# Predicted effects of mutations in a three-helix minibinder against a diatom glutathione peroxidase

The target is a glutathione peroxidase from Bacillariophyta (diatoms), possibly one domain of the full protein. Enzymes of this family reduce peroxides.

Target sequence: MIRSLLLLVAYLATSAMAFSKASFYDLSATRSDGSIQSMEDCKGKVVYATNVASRLTRREYDQMKQLGERWGDDLMILAFPSMEFGGQEFSDDAEIQAFAEKQGFPGVLLKLGNVLGSDAPKVWQHLKTETGADDPDWNFQGKFLVDKEGTVSVPGDDLESDIAALM

The binder is an 81-residue minibinder built from three helices.

Starting design: MEFVKAVMKHLKPELREEFKKKAKEAYKEKNKELIAFYRKRSKDSKLGIRSSGNSKKITEEIYEKAQKKLIEIAIEFLKKQ

This is the structural model for those sequences.
Amino acid sequence: MIRSLLLLVAYLATSAMAFSKASFYDLSATRSDGSIQSMEDCKGKVVYATNVASRLTRREYDQMKQLGERWGDDLMILAFPSMEFGGQEFSDDAEIQAFAEKQGFPGVLLKLGNVLGSDAPKVWQHLKTETGADDPDWNFQGKFLVDKEGTVSVPGDDLESDIAALM
Amino acid sequence: MEFVKAVMKHLKPELREEFKKKAKEAYKEKNKELIAFYRKRSKDSKLGIRSSGNSKKITEEIYEKAQKKLIEIAIEFLKKQ
Repeated sequence: MIRSLLLLVAYLATSAMAFSKASFYDLSATRSDGSIQSMEDCKGKVVYATNVASRLTRREYDQMKQLGERWGDDLMILAFPSMEFGGQEFSDDAEIQAFAEKQGFPGVLLKLGNVLGSDAPKVWQHLKTETGADDPDWNFQGKFLVDKEGTVSVPGDDLESDIAALM
Repeated sequence: MEFVKAVMKHLKPELREEFKKKAKEAYKEKNKELIAFYRKRSKDSKLGIRSSGNSKKITEEIYEKAQKKLIEIAIEFLKKQ
């Protein structure tokens, strides 16, 4: 019994590592225009991912613009729009894209979707699982960093310093 | 994630939520260790204190520690049934 249990756990651990260590770079997401964003494009860059909305968000979009100005091509910002918090996101990807462009958003805007529960995009689910993070409580409250080798973490209160630490 | 899902398939339904909660705590602890390492490396670099450890090796060790803990949790729960 204990030998069989240890063999089962060893098999599960080995098989899961061999098959399910889908690195961040093996994933893709749908952009706001319907095209595919491969995470392979993030190799060698630091990634910042967050759940976004448009209404009442000028401060948060200004922050992302400033981060892009500081690090340019060394930083990839992935924005995950969602209507789930306070109805502050537009219901149309084209409106979200136009808003983000007007704010000078320097990253990749993904297709409008969910970030709560099992309906979240696979990239978002991967980020949550790797860090043990809870679902976000509000717009911009879900925040993830990916280092240049694909290791996922949740930043602390000083986002810019934590990004710099991964450069 | 795949390891946790695989273990849950072998657990009685009444144990799955508790197992998932414990597994999630292991991932949260891994995250705390990673952030602490990155912050210390950055702070030390700014103070000129550093000679390098291989950052990849250190983060792999943190990952391996978390994997060992997940395996221990899985054994604990599979033994309960």

All structures and outcomes here are computed, coming from a model's scoring of the interface and not from any measurement.

In the starting design, helix 1 lies against a greasy target helix, where binder Phe3, Ala6 and His10 meet target Leu8, Val9, Leu12 and Ala13. Ile71, Ile75 and Leu78 of helix 3 reach the same helix. Helix 2 covers a more polar region. There, binder Lys24 and Lys28 form salt bridges with target Asp134, Arg39 pairs with Asp162, Asn31 hydrogen-bonds to the backbone of Val154, and Tyr38 hydrogen-bonds to Asp147. Ile35 sits among them, against Ser153 and Val154.

Each design below is compared with the parent, meaning the best design so far. The starting design is the first parent.

## 1. Design 1: V7I

The mutation replaces Val7, on helix 1, with isoleucine. In the parent, Val7 makes only a marginal contact with target Leu12.

The V7I mutant should bind the target just as the parent does, according to the prediction, and the parent is kept. Ile7 has the same slight contact with Leu12. The likely reason is that one aliphatic side chain replaces another only slightly smaller, at a spot that touches little.

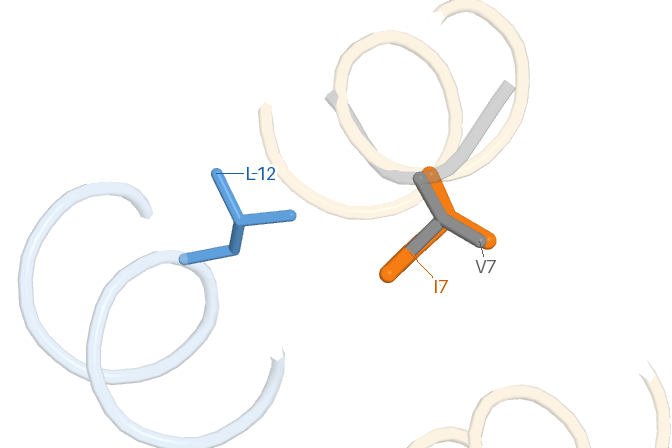
Close-up of V7I, with the old side chain in gray, the new one in orange and the target's Leu12 in blue. These views use one predicted model apiece and draw its polar contacts as dashes; only those that persist from model to model count as bonds in the text.

## 2. Design 2: I35A

Ile35, in the middle of helix 2, becomes alanine. In the parent it packs against target Ser153 and Val154.

All told, the I35A variant is predicted to bind the target far more weakly, so the parent stays. The model does not place Ala35 confidently enough for its contacts to be read. The loss probably reflects size, since alanine keeps little of the hydrophobic surface that isoleucine offers.

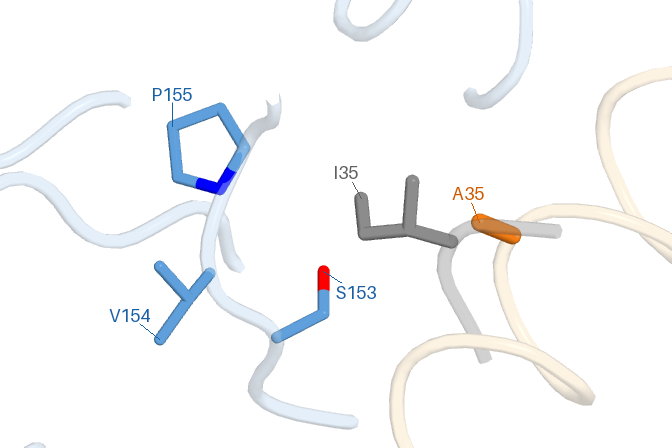
Close-up of I35A, with target residues Ser153, Val154 and Pro155.

## 3. Design 3: T59I

Thr59, on helix 3, becomes isoleucine. The threonine has no steady contact with the target.

Carrying T59I, the complex with the target appears far more stable than the parent in the prediction, and this design becomes the new parent. Ile59 now lightly touches target Asp147 and Thr151, while the neighboring Lys56 loses its packing on Glu149. The added hydrophobic bulk may help, but such light contacts do not fully account for so large a gain.

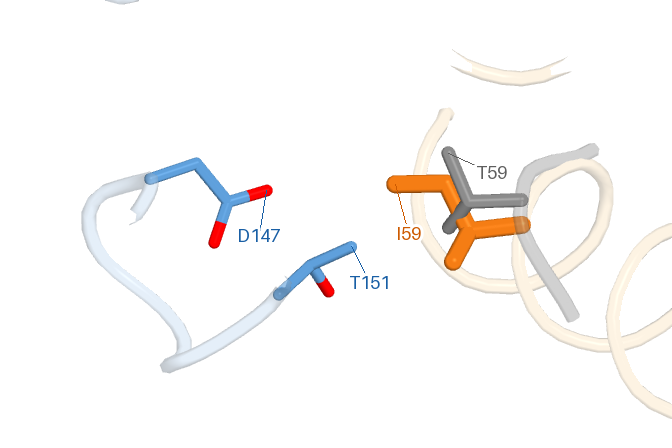
Close-up of T59I, with target residues Asp147 and Thr151.

## 4. Design 4: I35M

With T59I in place, position 35 changes again, this time from isoleucine to methionine. In this parent, Ile35 packs on target Ser153.

It is I35M that is being evaluated, and the resulting binder is predicted to be a tighter binder of the target than the parent. I35M is carried forward alongside T59I. Met35 keeps Ser153 and adds Asp162. Elsewhere, Ala6 gains packing on Leu12 and Ile71 on Ala13, while Lys24 loses packing on Asp134, Arg41 a hydrogen bond to the backbone of Ala165, and Gln67 its contact with Phe19. A longer hydrophobic side chain that covers more of the target is a plausible reason.

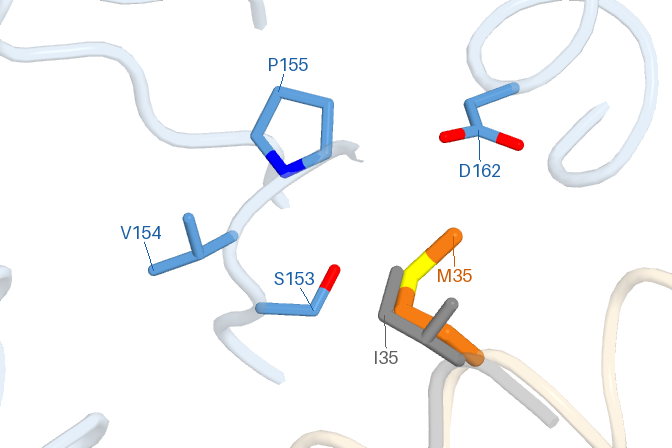
Close-up of I35M, with target residues Ser153, Val154, Pro155 and Asp162.

## 5. Design 5: E2A

Glu2, at the start of helix 1, becomes alanine. The glutamate only grazes target Phe19.

The E2A mutant should bind the target about as well as the parent does, by the model's estimate, and the parent is unchanged. Ala2 packs on target Ala16, while Ala6 loses its packing on Leu12. The glutamate's charge has no partner on the target here, which may be why removing it costs nothing.

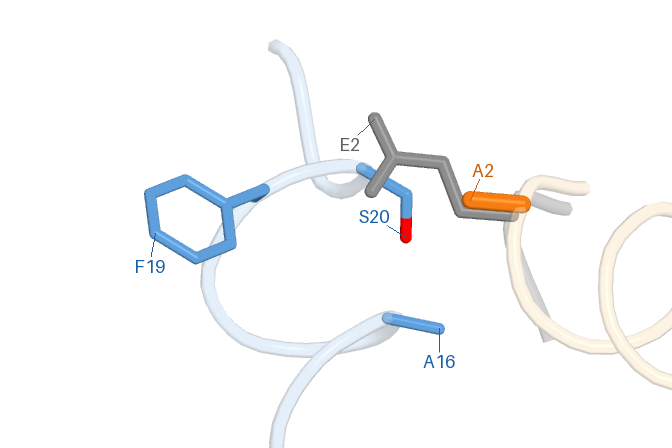
Close-up of E2A, with target residues Ala16, Phe19 and Ser20.

## 6. Design 6: M35D

Met35 becomes aspartate. The methionine packs on target Ser153 and Asp162.

All told, the M35D variant is expected to bind the target far more weakly, and the parent keeps Met35. The model gives no reliable placement for Asp35. The likely problem is a negative charge replacing a hydrophobic side chain right beside the target's own Asp162.

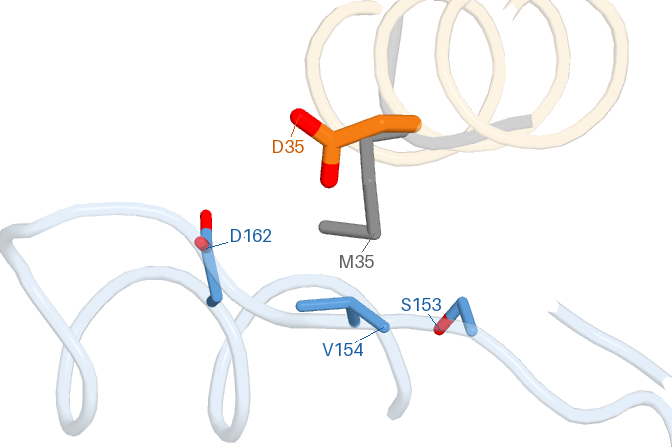
Close-up of M35D, the variant laid onto the earlier design's pose, with target residues Ser153, Val154 and Asp162.

## 7. Design 7: A6L, L34H and K79L

Three mutations are made together. Ala6, on helix 1, packs on target Leu12; Leu34, on helix 2, packs on Thr151; and Lys79, near the end of helix 3, lightly touches Leu5.

Carrying A6L, L34H and K79L, the complex with the target appears far less stable than the parent in the model, and none of the three is kept. Leu6 leaves Leu12 for a slight contact with Ser15, and Leu79 has no steady contact. His34 keeps Thr151 and adds Ser153 and a hydrogen bond to Asp147. Phe3 loses Ala13, while Leu78 gains Leu8. The larger side chain at position 6 may disturb the packing of helix 1, but the three effects cannot be separated.

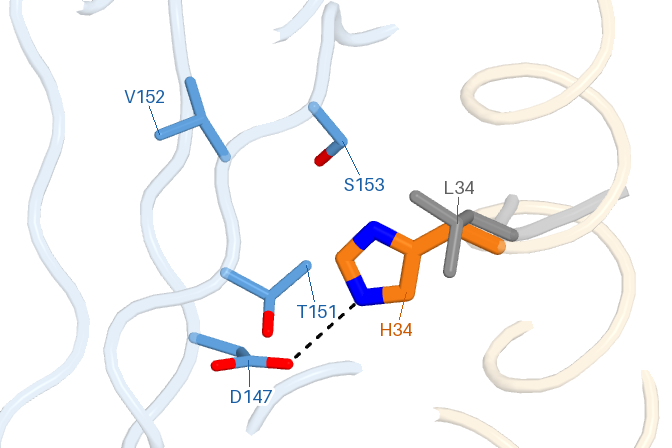
Close-up of L34H, with target residues Asp147, Thr151, Val152 and Ser153.

## 8. Design 8: N31Y, Y63W and Q67G

Another three mutations are combined. Asn31, on helix 2, packs on target Ser153 and Val154 and hydrogen-bonds to the backbone of Val154. On helix 3, Tyr63 hydrogen-bonds to Glu130 and packs on Thr151, and Gln67 packs on Met17.

It is N31Y, Y63W and Q67G that are being evaluated together, and the resulting binder is predicted to be a far looser binder of the target than the parent, which therefore stands. None of the new residues is placed with confidence. Replacing Asn31 removes an amide that bonds to the target, which could contribute, but the trio does not show which change matters most.

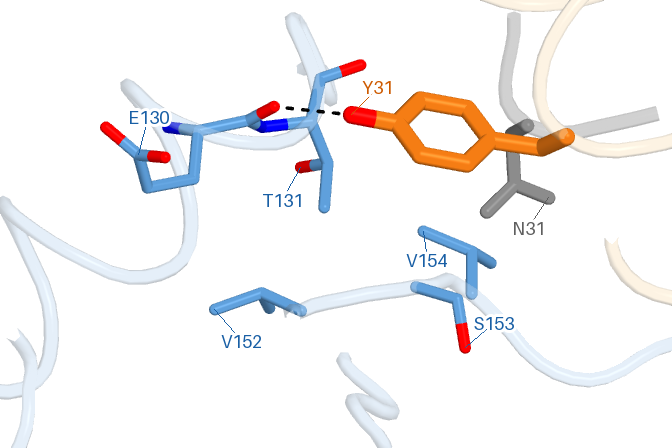
Close-up of N31Y, with target residues Glu130, Thr131, Val152, Ser153 and Val154.

## 9. Design 9: I75E

Ile75, on helix 3, becomes glutamate. The isoleucine packs on target Val9.

The I75E mutant should bind the target much as the parent does, according to the model, and Ile75 remains in the parent. Glu75 packs on Leu6 instead of Val9. A charged side chain would not be expected to suit this greasy surface, so the exchange of one contact for another may be what offsets the cost.

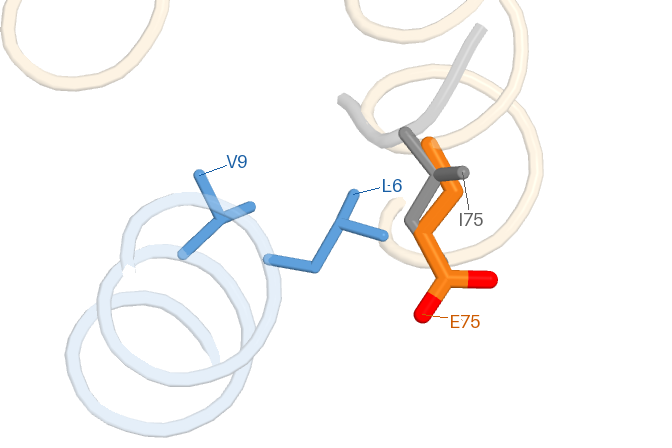
Close-up of I75E, with target residues Leu6 and Val9.

## 10. Design 10: Q67F

Gln67, on helix 3, becomes phenylalanine. The glutamine packs on target Met17.

All told, the Q67F variant is predicted to bind the target no differently, and the parent is unchanged. Phe67 keeps Met17 and adds Ala13. Lys30 also gains a salt bridge with Glu130, and Met35 gains packing on Val154. The contacts do not explain why these additions bring no predicted benefit.

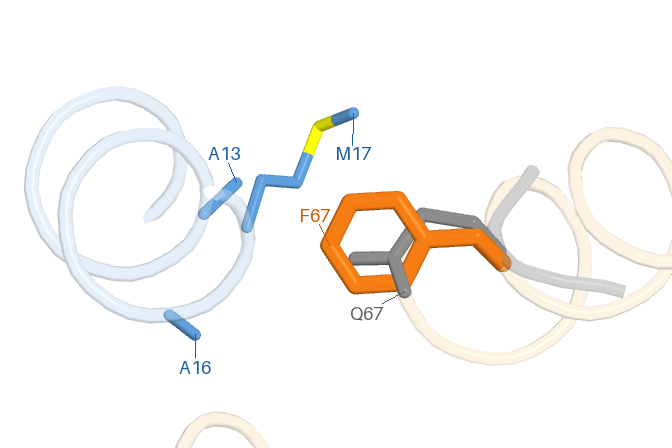
Close-up of Q67F, with target residues Ala13, Ala16 and Met17.

## 11. Design 11: Y38W

Tyr38, on helix 2, becomes tryptophan. The tyrosine hydrogen-bonds to target Asp147 and packs on Asp147 and Leu166.

Carrying Y38W, the complex with the target appears far less stable than the parent in the prediction, so Tyr38 stays. Trp38 still packs on both residues, but the hydrogen bond to Asp147 is gone, as is the one between Tyr63 and Glu130. Since the packing survives, the lost polar contact with Asp147 is the likelier cause.

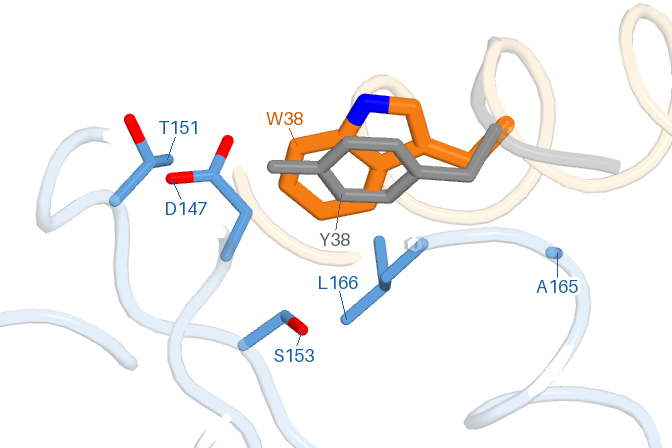
Close-up of Y38W, with target residues Asp147, Thr151, Ser153, Ala165 and Leu166.

## 12. Design 12: F3Q, I59L and I71T

Three hydrophobic positions change at once. Phe3, on helix 1, packs on target Val9, Leu12, Ala13 and Ala16; Ile59, on helix 3, lightly touches Asp147 and Thr151; and Ile71, also on helix 3, packs on Ala13.

It is F3Q, I59L and I71T that are being evaluated, and the resulting binder is predicted to be a looser binder of the target than the parent, which is retained. The binder shifts on the target. Gln3 keeps only Leu12 from the earlier set and adds Ser15, Thr71 barely reaches Leu12, and Leu59 touches what Ile59 did. Putting polar side chains against a greasy helix probably contributes, though the shares of the three mutations remain unknown.

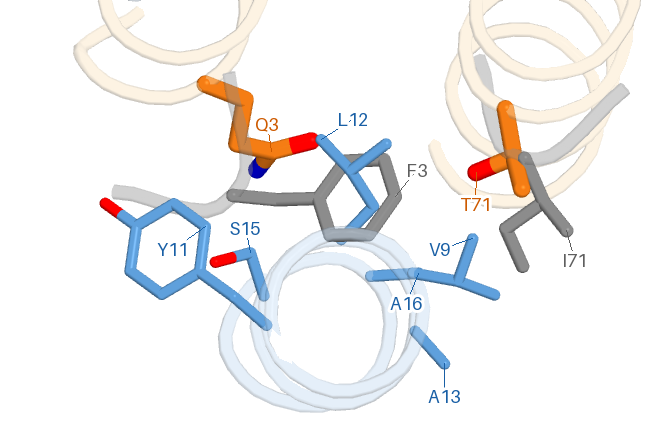
Close-up of F3Q and I71T, with target residues Val9, Tyr11, Leu12, Ala13, Ser15 and Ala16.

## 13. Design 13: Y38L

Tyr38 is tested again, now as leucine. As before, the tyrosine bonds to target Asp147 and packs on Asp147 and Leu166.

The Y38L mutant should bind the target far less avidly than the parent, by the model's estimate, and Tyr38 is kept. Leu38 holds on to Leu166 but has no contact with Asp147. Tyr27, Lys30 and Ala66 all gain contact with Phe19, without rescuing the prediction. As with tryptophan, leucine has no hydroxyl group to bond with Asp147, which fits both results.

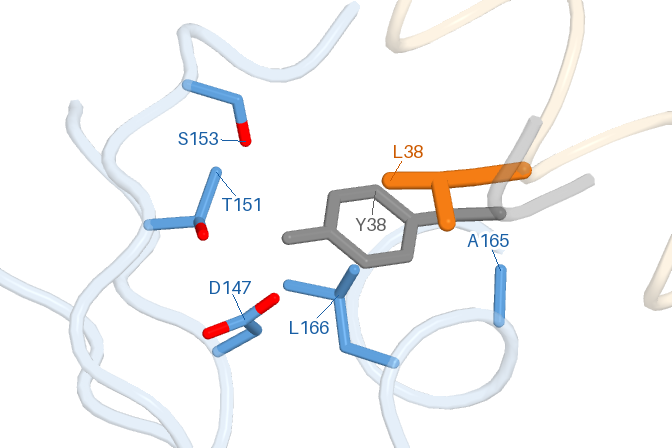
Close-up of Y38L, with target residues Asp147, Thr151, Ser153, Ala165 and Leu166.

## 14. Design 14: E2A, K56R and Y63K

E2A returns with two mutations on helix 3. Glu2 grazes target Phe19, Lys56 has no steady contact, and Tyr63 hydrogen-bonds to Glu130 and packs on Thr151.

All told, the variant with E2A, K56R and Y63K is predicted to bind the target more strongly, and all three mutations join T59I and I35M in the new parent. Lys63 packs on Thr151 and hydrogen-bonds to it, giving up Glu130. Arg56 lightly touches Glu149, and Ala2 grazes Phe19 and Thr129. Tyr38 adds Ala165, and Ile59 now packs firmly on Thr151. E2A alone made no difference earlier, so the gain more likely involves the two new basic residues near an acidic patch, singly or together.

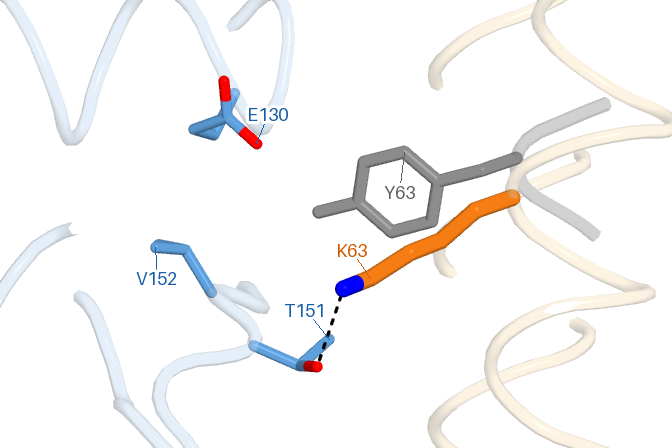
Close-up of Y63K, with target residues Glu130, Thr151 and Val152.

## 15. Design 15: R41I

Arg41, on helix 2, becomes isoleucine. The arginine lightly touches target Ala165 and Leu166.

Carrying R41I, the complex with the target appears less stable than the parent in the prediction, and Arg41 is retained. Ile41 has no steady contact, although Ala6 regains Leu12. The shorter side chain may simply not reach the target, but the contacts lost are too slight to explain the result fully.

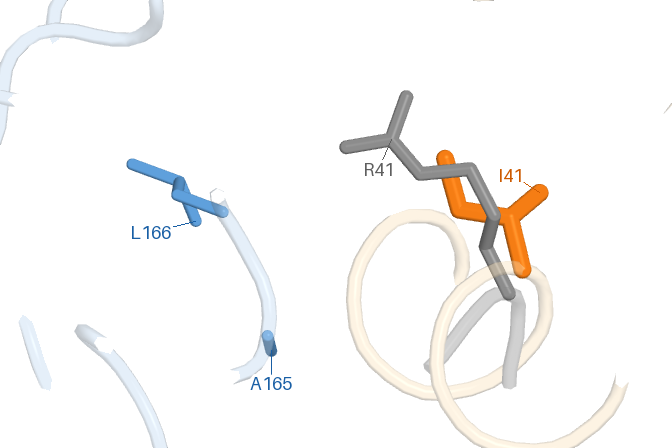
Close-up of R41I, with target residues Ala165 and Leu166.

## 16. Design 16: K24R

Lys24, on helix 2, becomes arginine. The lysine forms a salt bridge with target Asp134.

It is K24R that is being evaluated, and the resulting binder is predicted to be about as tight a binder of the target as the parent, which keeps Lys24. Arg24 forms the same salt bridge, and Ile71 gains packing on Val9. Both side chains carry a positive charge, which is probably what matters opposite Asp134.

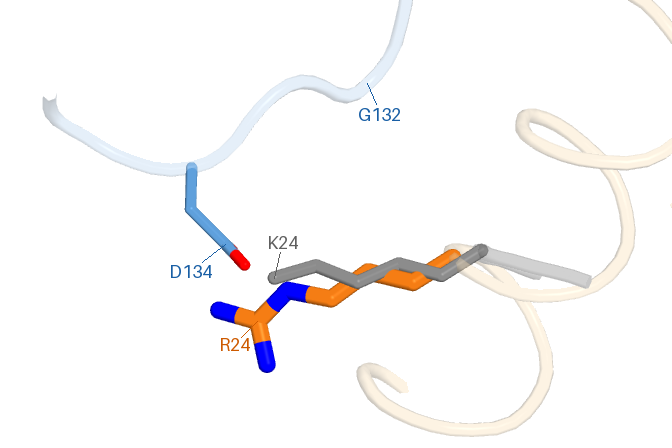
Close-up of K24R, with target residues Gly132 and Asp134.

## 17. Design 17: K30H, Y38W and K79H

Y38W returns with two histidines. Lys30, on helix 2, hydrogen-bonds to the backbone of target Glu130; Tyr38 bonds to Asp147 and packs on Asp147, Ala165 and Leu166; and Lys79, on helix 3, packs on Leu5.

The mutant with K30H, Y38W and K79H should bind the target less avidly than the parent, according to the prediction, and the parent stands. His30 moves to Phe19 and loses the Glu130 bond. Trp38 again lacks the bond to Asp147, and His79 still packs on Leu5. Tyr27 gains Phe19 and a hydrogen bond to the backbone of Ala18, and Lys28 gains a salt bridge with Asp134. The loss of the Asp147 bond fits the earlier results at position 38, though K30H may also contribute.

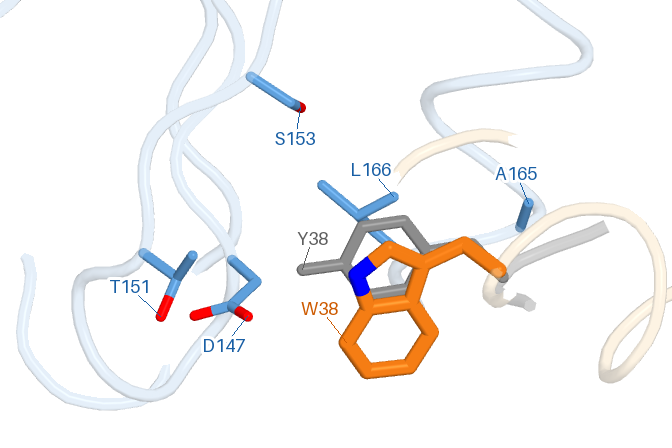
Close-up of Y38W, with target residues Asp147, Thr151, Ser153, Ala165 and Leu166.

## The final design

The best design overall is Design 14, which carries E2A, I35M, K56R, T59I and Y63K. It is predicted to bind far more strongly than the starting design.

Final design: MAFVKAVMKHLKPELREEFKKKAKEAYKEKNKELMAFYRKRSKDSKLGIRSSGNSRKIIEEIKEKAQKKLIEIAIEFLKKQ

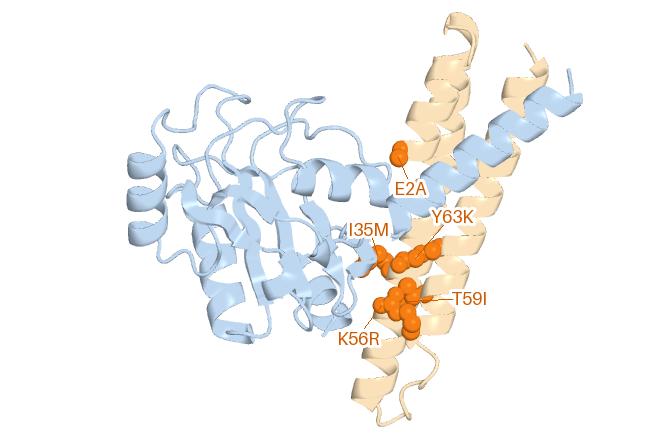
The whole final complex, with the target in pale blue, the binder in pale orange and the side chains that differ from the start as orange spheres.

## What this target wants from a binder

The predictions favor a hydrophobic face against the target helix running from Leu5 to Ala16. Binder Phe3, Ile71, Ile75 and Leu78 supply it. Polar replacements at positions 3 and 71 accompany a weaker prediction, though only in combination, while position 75 tolerates even glutamate.

The clearest lessons lie on helix 2. Position 35 favors a long hydrophobic side chain: methionine is predicted to beat isoleucine, while alanine and aspartate both fare far worse. Position 38 favors tyrosine, whose hydrogen bond to Asp147 neither tryptophan nor leucine replaces. Position 24 favors a positive charge opposite Asp134, with lysine and arginine equivalent. Arg41 is also worth keeping, although its contacts do not show why. Asn31 bonds to the backbone of Val154, but was changed only alongside other residues. Arg39 pairs with Asp162 and was never varied.

On helix 3, isoleucine at position 59 is strongly favored over threonine. Lysine at 63 and arginine at 56 look promising near Thr151 and Glu149, but their separate contributions are unresolved.

The predictions advise against small or acidic side chains at position 35, and against giving up the tyrosine at 38 for the sake of bulk. They also suggest that extra contacts alone are a poor guide, since Q67F gains them without any predicted benefit.